Editing a nanobody against an AraC family regulator

The target, an AraC family transcriptional regulator from Betaproteobacteria (possibly just one domain of it): MTLYSTFEAFKAAAEEEGFDEVLVREWGPLHETAEHEHPFDVRAQMVSGDFWLTLNGQTQHLKPGDTFRVPRHTRHSEKYGPAGATFWAARAN

The starting binder, a 121-residue nanobody: QVQLVESGGRLVQTGGSLRLSCAASGDTSRVNAMGWFRQAPGKEREFVAAILLSDGSTYYADSVAGRFTISRDNAKNTVALQMNSLKPEDTAIYYCAAPVQIGGRSTFAYWGQGTQVTVSS

Structure prediction before any mutation:
């Protein structure tokens, strides 16, 4: 999986691959969500902090440089570490 | 508003143990976590430990992992920091803190006044 050093490079590559919305997502310390889903696919690259993503009965601990996906209509929940987290997210709507 | 009050700081010898306590009061319905930071003279404040009140998950700074334990007392809106194997470099003012969440943003916004821990050689 290709890792990008800038948001601009991540965005350009995601748009070439057909993602139509590319965002910087910032989350604060110890934020958590209930289980939820969205009608779009997500592909993301961790930039800073710690993120625990639970989906399909599995929890991944994601750190800077890790990548992850959340397919549309997939139930998932999120926990963020004591320094929060930032990731770049590409969405296919 | 949430008020946080620490207690338990004192002078101890190297290798000793100490238990700090933090009580939360006020509008605690939106407090989902509590934690500890510390600040030594001339240094930046640093994270020590935190606990999620939802499920008891704990987080520790590397410098204290294995020596310090954070816990909660469900009956009292109180968290505790058990500090074992204390070293002179653990000397600091210890602050209880809690995040506030507004939308998807979160920051440690509530702080106690601090309690002094001094570890002598």

The site centers on a target loop made of Gly28, Pro29, Leu30, His31 and Glu32. Around it lie the strand residues Trp27, Trp52, Lys79 and Tyr80, and Gly81 and Pro82 from another loop. That gives a binder greasy side chains, exposed backbone and charges of both signs to work with. Every structure and outcome here is computed, and none has been measured in an assay.

Residues are numbered sequentially along each chain, not by an antibody scheme. Each mutant is built on the best design so far, the incumbent, and compared with it.

1. When you put N32G and D55Q into the binder, predicted affinity falls sharply. In the starting design, CDR1's Asn32 hydrogen-bonds to target Glu32 and the backbone of target Leu30, while CDR2's Asp55 forms a salt bridge with target Lys79. Glycine has no side chain to offer and glutamine has no charge, so either edit could be responsible. The mutant has no reliably modelled position on the target.

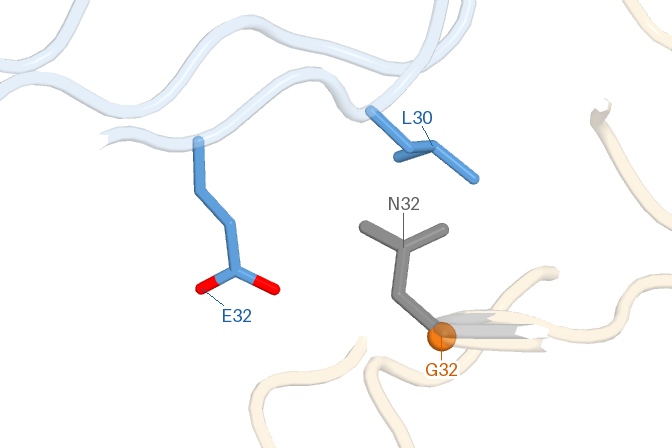
N32G near target Leu30 and Glu32, with the mutant laid onto the earlier design's pose, the old side chain in gray, the new in orange and target residues in blue. Throughout, dashed lines are the polar contacts of just the one model drawn; the discussion ignores those that don't recur across predictions.

2. In terms of predicted binding, L52I with F108L is a long step backward. The binder's Leu52, in CDR2, rests against target Leu30 and Lys79, and its Phe108, in CDR3, covers target Pro29 and Leu30. Both replacements stay hydrophobic but change shape, and no trustworthy complex emerges. This mutant alone can't separate their effects.

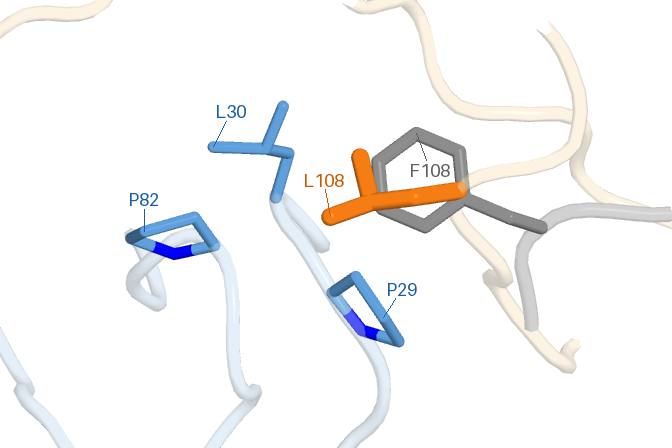
F108L with target Pro29, Leu30 and Pro82.

3. My reading of the prediction is that F108I weakens binding greatly. The mutant can't be placed with any certainty, and this time there is only one edit to blame. Aromatic rings stack well against proline, so the smaller, branched isoleucine probably can't reproduce the broad face that Phe108 presents to target Pro29 and Leu30.

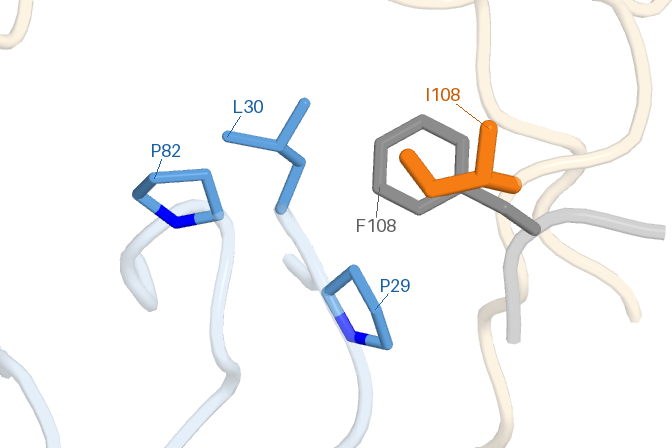
F108I beside target Pro29, Leu30 and Pro82.

4. Next comes A50M, and its computed consequence for complex formation is a large loss. The binder's Ala50, in CDR2, only grazes target Leu30, which might suggest a gap to fill. With methionine there, however, no dependable pose is found. The likely explanation is too little room for a long side chain.

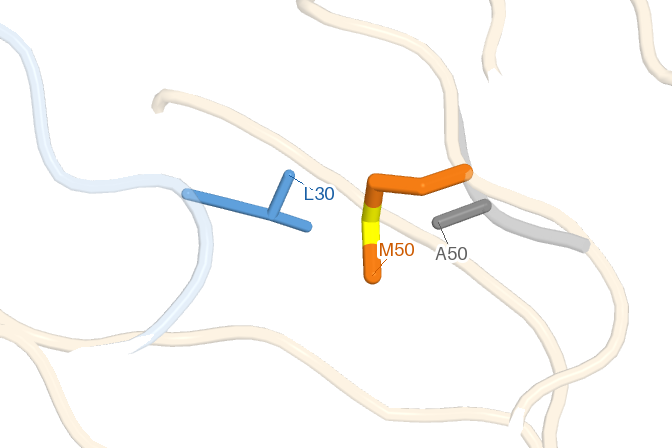
A50M next to target Leu30.

5. Judged against the incumbent, N32Y confers diminished predicted binding. The new tyrosine leans on target Leu30, but gives up the asparagine's hydrogen bonds to that residue's backbone and to target Glu32. A compact polar group seems to suit this spot better than a large ring. The starting design remains the incumbent.

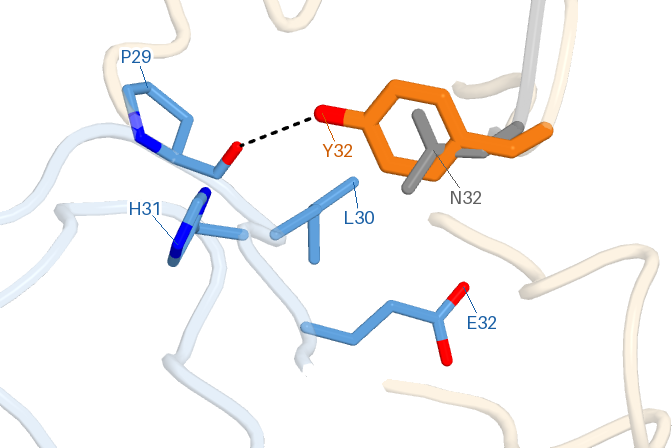
N32Y along the target loop from Pro29 to Glu32.

6. When you put S106N into the binder, predicted affinity rises. Ser106, in CDR3, touches target Gly28 and hydrogen-bonds to the backbone of Pro29. Asparagine keeps all that and also lies against Pro29 and His31, while the binder's Arg105 settles onto Gly28. The wider coverage plausibly outweighs the hydrogen bonds lost from binder Asn32 to target Glu32 and from binder Gln101 to target His31. This mutant becomes the incumbent.

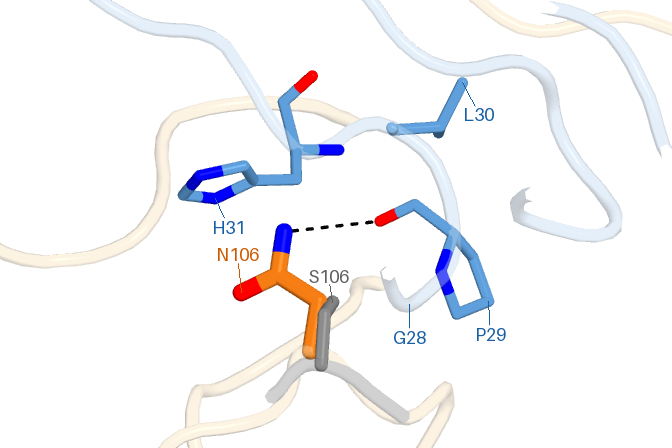
S106N with target Gly28, Pro29, Leu30 and His31.

7. In terms of modelled binding, S54K with T107V is a major setback, leaving no credible pose. Ser54, in CDR2, hydrogen-bonds to target Glu32, and Thr107, in CDR3, just brushes target Pro29. Lysine near a glutamate sounds attractive, but it may be too long to replace a short serine contact. Valine also removes the threonine's hydroxyl, and either edit could be at fault.

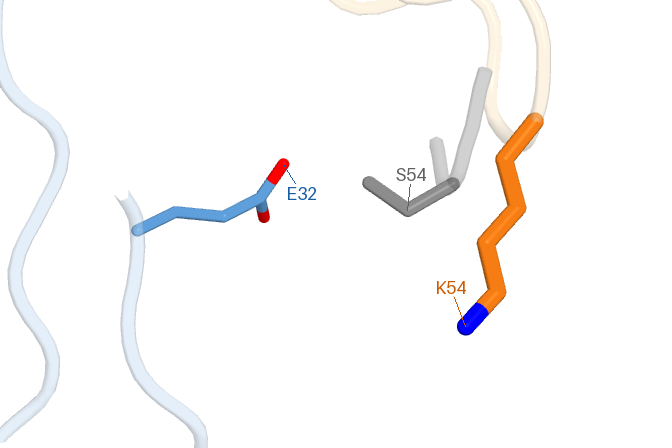
S54K near target Glu32.

8. My guess from the modelling is that I102L leaves binding about unchanged. Neither isoleucine nor leucine at this CDR3 position holds a lasting contact with the target. Elsewhere, binder Arg105 lets go of target Glu26 and Gly28, while binder Asn32 and Gly104 pick up hydrogen bonds to the target loop. These shifts apparently cancel, and the edit is not kept.

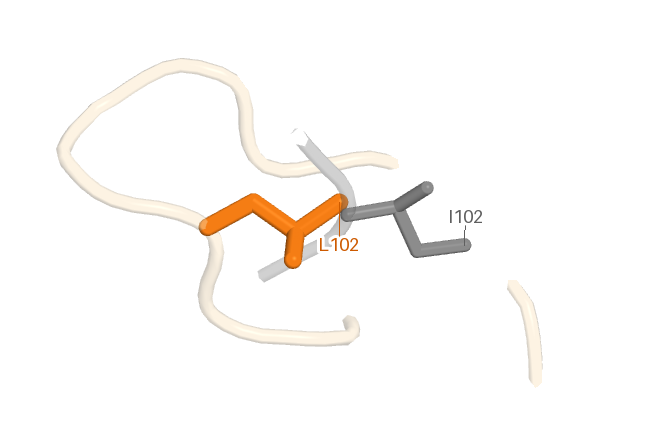
I102L, with the old binder laid onto the new pose and no target residue close enough to draw.

9. For Y59M, the computed consequence is a loss of affinity. Tyr59, in CDR2, spans target Leu30, Trp52 and Pro82. Methionine still reaches Leu30 and Trp52 but trades Pro82 for Gly81, so a flexible chain seems a poorer fit than a flat ring. The binder's Asp55 also ends up near the like-charged target Glu32, and its Arg105 leaves target Glu26 and Gly28.

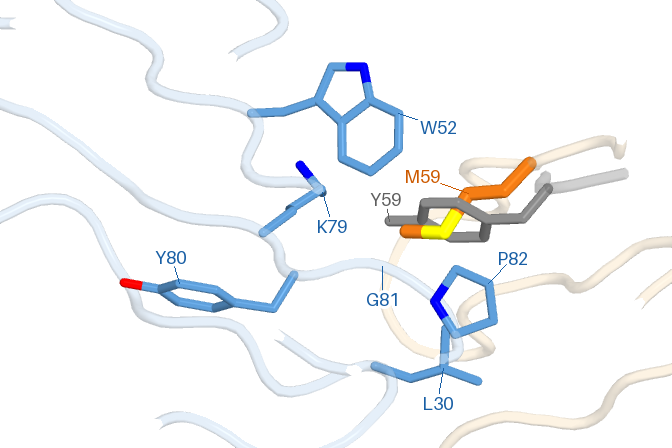
Y59M among target Leu30, Trp52, Gly81 and Pro82.

10. Judged against the incumbent, A50L confers much poorer predicted binding. In the incumbent, the methyl group of Ala50 already sits against target Leu30. Leucine, like methionine before it, yields no convincing complex, which strengthens the suspicion that this space is tight.

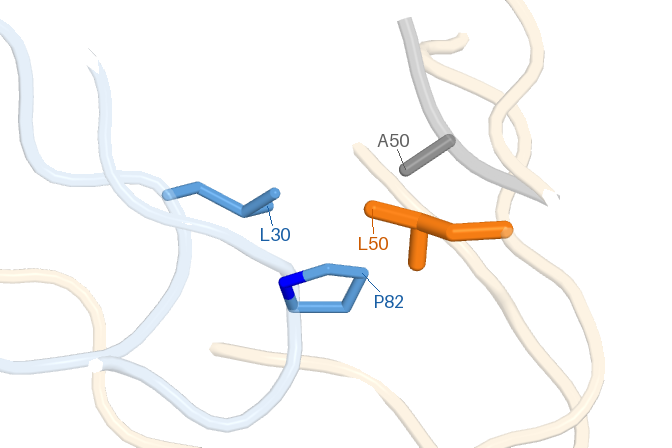
A50L with target Leu30 and Pro82.

11. When you put F108L into the binder by itself, predicted affinity drops steeply and the pose becomes uncertain. This edit could therefore account for the second mutant's result without help from L52I, although the background now includes Asn106. Neither leucine nor isoleucine stands in for the ring over target Pro29 and Leu30.

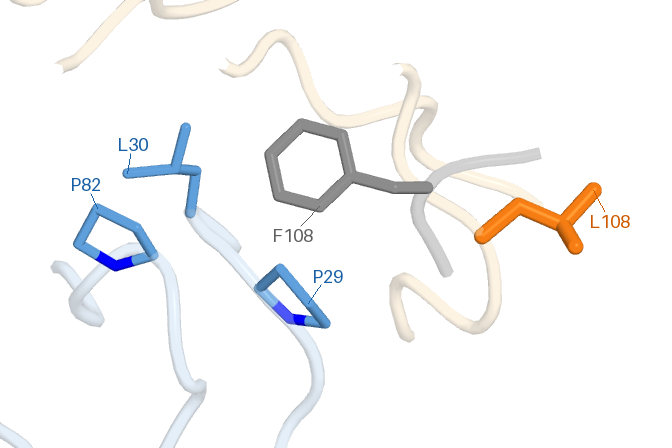
F108L facing target Pro29, Leu30 and Pro82.

12. In terms of predicted binding, P99N is an improvement over the incumbent. Pro99, in CDR3, makes only glancing contact with target Pro29 and Leu30, and proline can't donate a hydrogen bond. Asparagine forms one with the backbone of Pro29. The binder's Asn32 and Asn106 also gain bonds to the Leu30 backbone, though its Ala50 eases away from that residue. Better pairing with the loop's backbone probably explains the gain, and Asn99 is carried forward.

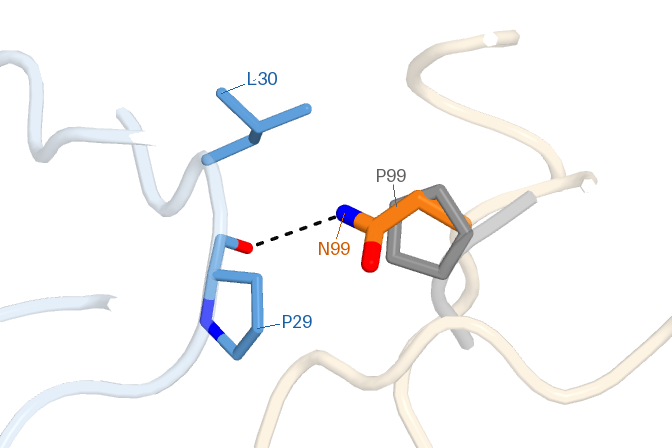
P99N beside target Pro29 and Leu30.

13. Going by the prediction, I expect N99L to weaken binding severely. Leucine nestles against target Pro29 and Leu30 but loses the backbone hydrogen bond. Proline lacked that bond too, so bulk may be part of the problem. Consistent with that, binder Asn32 and Ala33 lose their hold on target Leu30, and binder Leu52 shifts from target Lys79 to Leu30.

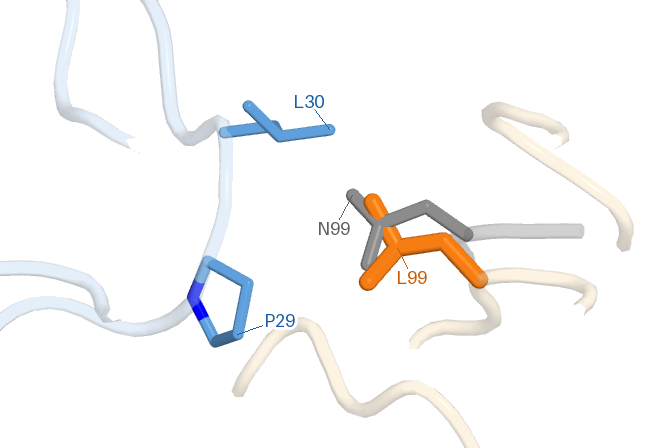
N99L against target Pro29 and Leu30.

14. Together, S57T and N106S bring a computed gain in affinity. Ser57, in CDR2, hardly reaches target Lys79, whereas threonine, with its extra methyl, makes real contact. The restored Ser106 covers less of the target loop than asparagine, but hydrogen-bonds to the backbone of Gly28 and Pro29 and stays against His31. Binder Gln101 and Leu52 also engage target Glu32. The credit can't be divided between the edits, and both enter the new incumbent.

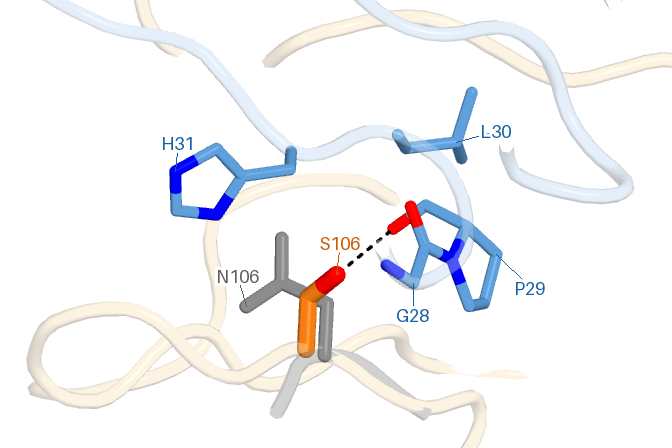
N106S with target Gly28, Pro29, Leu30 and His31.

15. Judged against the incumbent, G104N with S106G confers weaker predicted binding. Gly104, in CDR3, only skims target Trp27 and His31, while asparagine there contacts Trp27 and hydrogen-bonds to the backbone of Glu26 and Gly28. Glycine at binder position 106, however, gives up the serine's backbone hydrogen bonds and its contact with His31. That loss may outweigh the additions, but neither edit is tested alone.

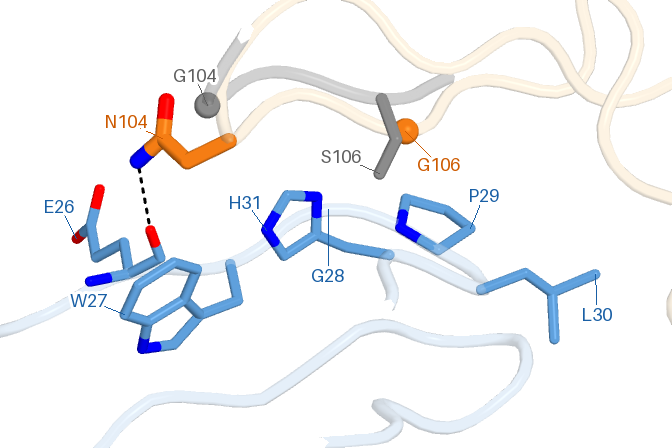
G104N and S106G along the target stretch from Glu26 to His31.

16. When you put A50I into the binder, predicted affinity falls a long way. Isoleucine does press on target Leu30 more than alanine does, but the neighbors pay for it. Binder Ala33 loses Leu30, and binder Asn32 and Leu52 lose target Glu32. The added bulk appears to push the surrounding interface out of register.

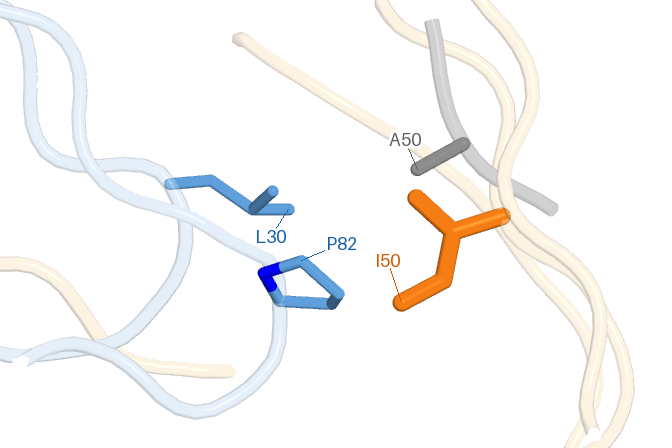
A50I near target Leu30 and Pro82.

17. In terms of predicted binding, Y59F is neither a clear gain nor a clear loss. Phenylalanine keeps the tyrosine's contacts with target Leu30, Trp52 and Pro82. Taken with the methionine result, this suggests that the ring matters and the hydroxyl contributes little. The incumbent keeps Tyr59.

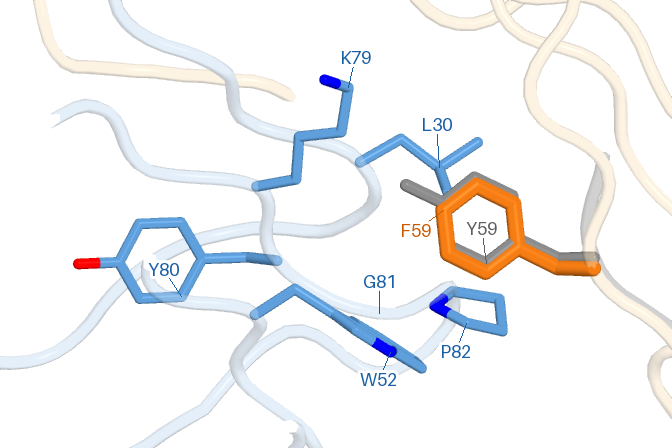
Y59F among target Leu30, Trp52, Gly81 and Pro82.

The best design overall is mutant 14, which differs from the start only by S57T and P99N, since position 106 has returned to serine. It is predicted to bind far better than the starting nanobody, with a confidently modelled interface.

Its sequence: QVQLVESGGRLVQTGGSLRLSCAASGDTSRVNAMGWFRQAPGKEREFVAAILLSDGTTYYADSVAGRFTISRDNAKNTVALQMNSLKPEDTAIYYCAANVQIGGRSTFAYWGQGTQVTVSS

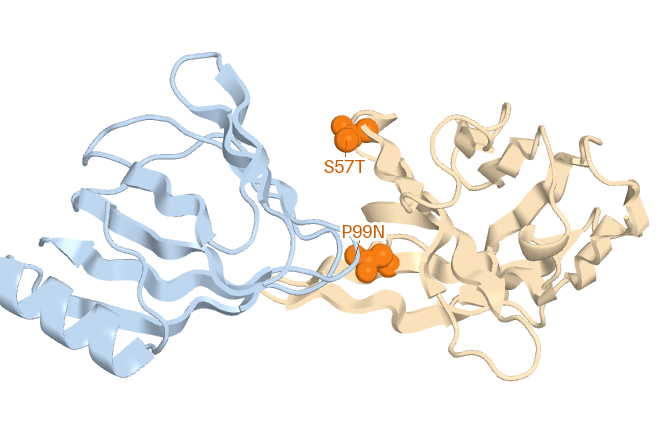
The whole final complex, with the target in pale blue, the binder in pale orange and the side chains that differ from the start as orange spheres.

So what does this target want? The predictions favor aromatic rings over its hydrophobic patch: binder Phe108 on target Pro29 and Leu30, and tyrosine or phenylalanine at binder position 59 across target Leu30, Trp52 and Pro82. The binder's Ala33 and framework Phe47 complete that cover, though neither is varied here.

Along the target loop from Gly28 to Glu32, the predictions favor compact polar side chains that can bond to backbone: asparagine at binder positions 32 and 99, and serine or asparagine at 106. The best design also meets target Glu32 with Leu52, Ser54 and Gln101, and target Lys79 with Leu52, Asp55 and Thr57, but no mutant isolates their individual worth.

The predictions argue against aliphatic replacements for the rings at binder positions 59 and 108, and against bulky hydrophobic residues at 32, 50 and 99. Position 50 fares best as alanine. Crowding target Leu30 can create a new contact, but here it repeatedly costs the hydrogen bonds around it.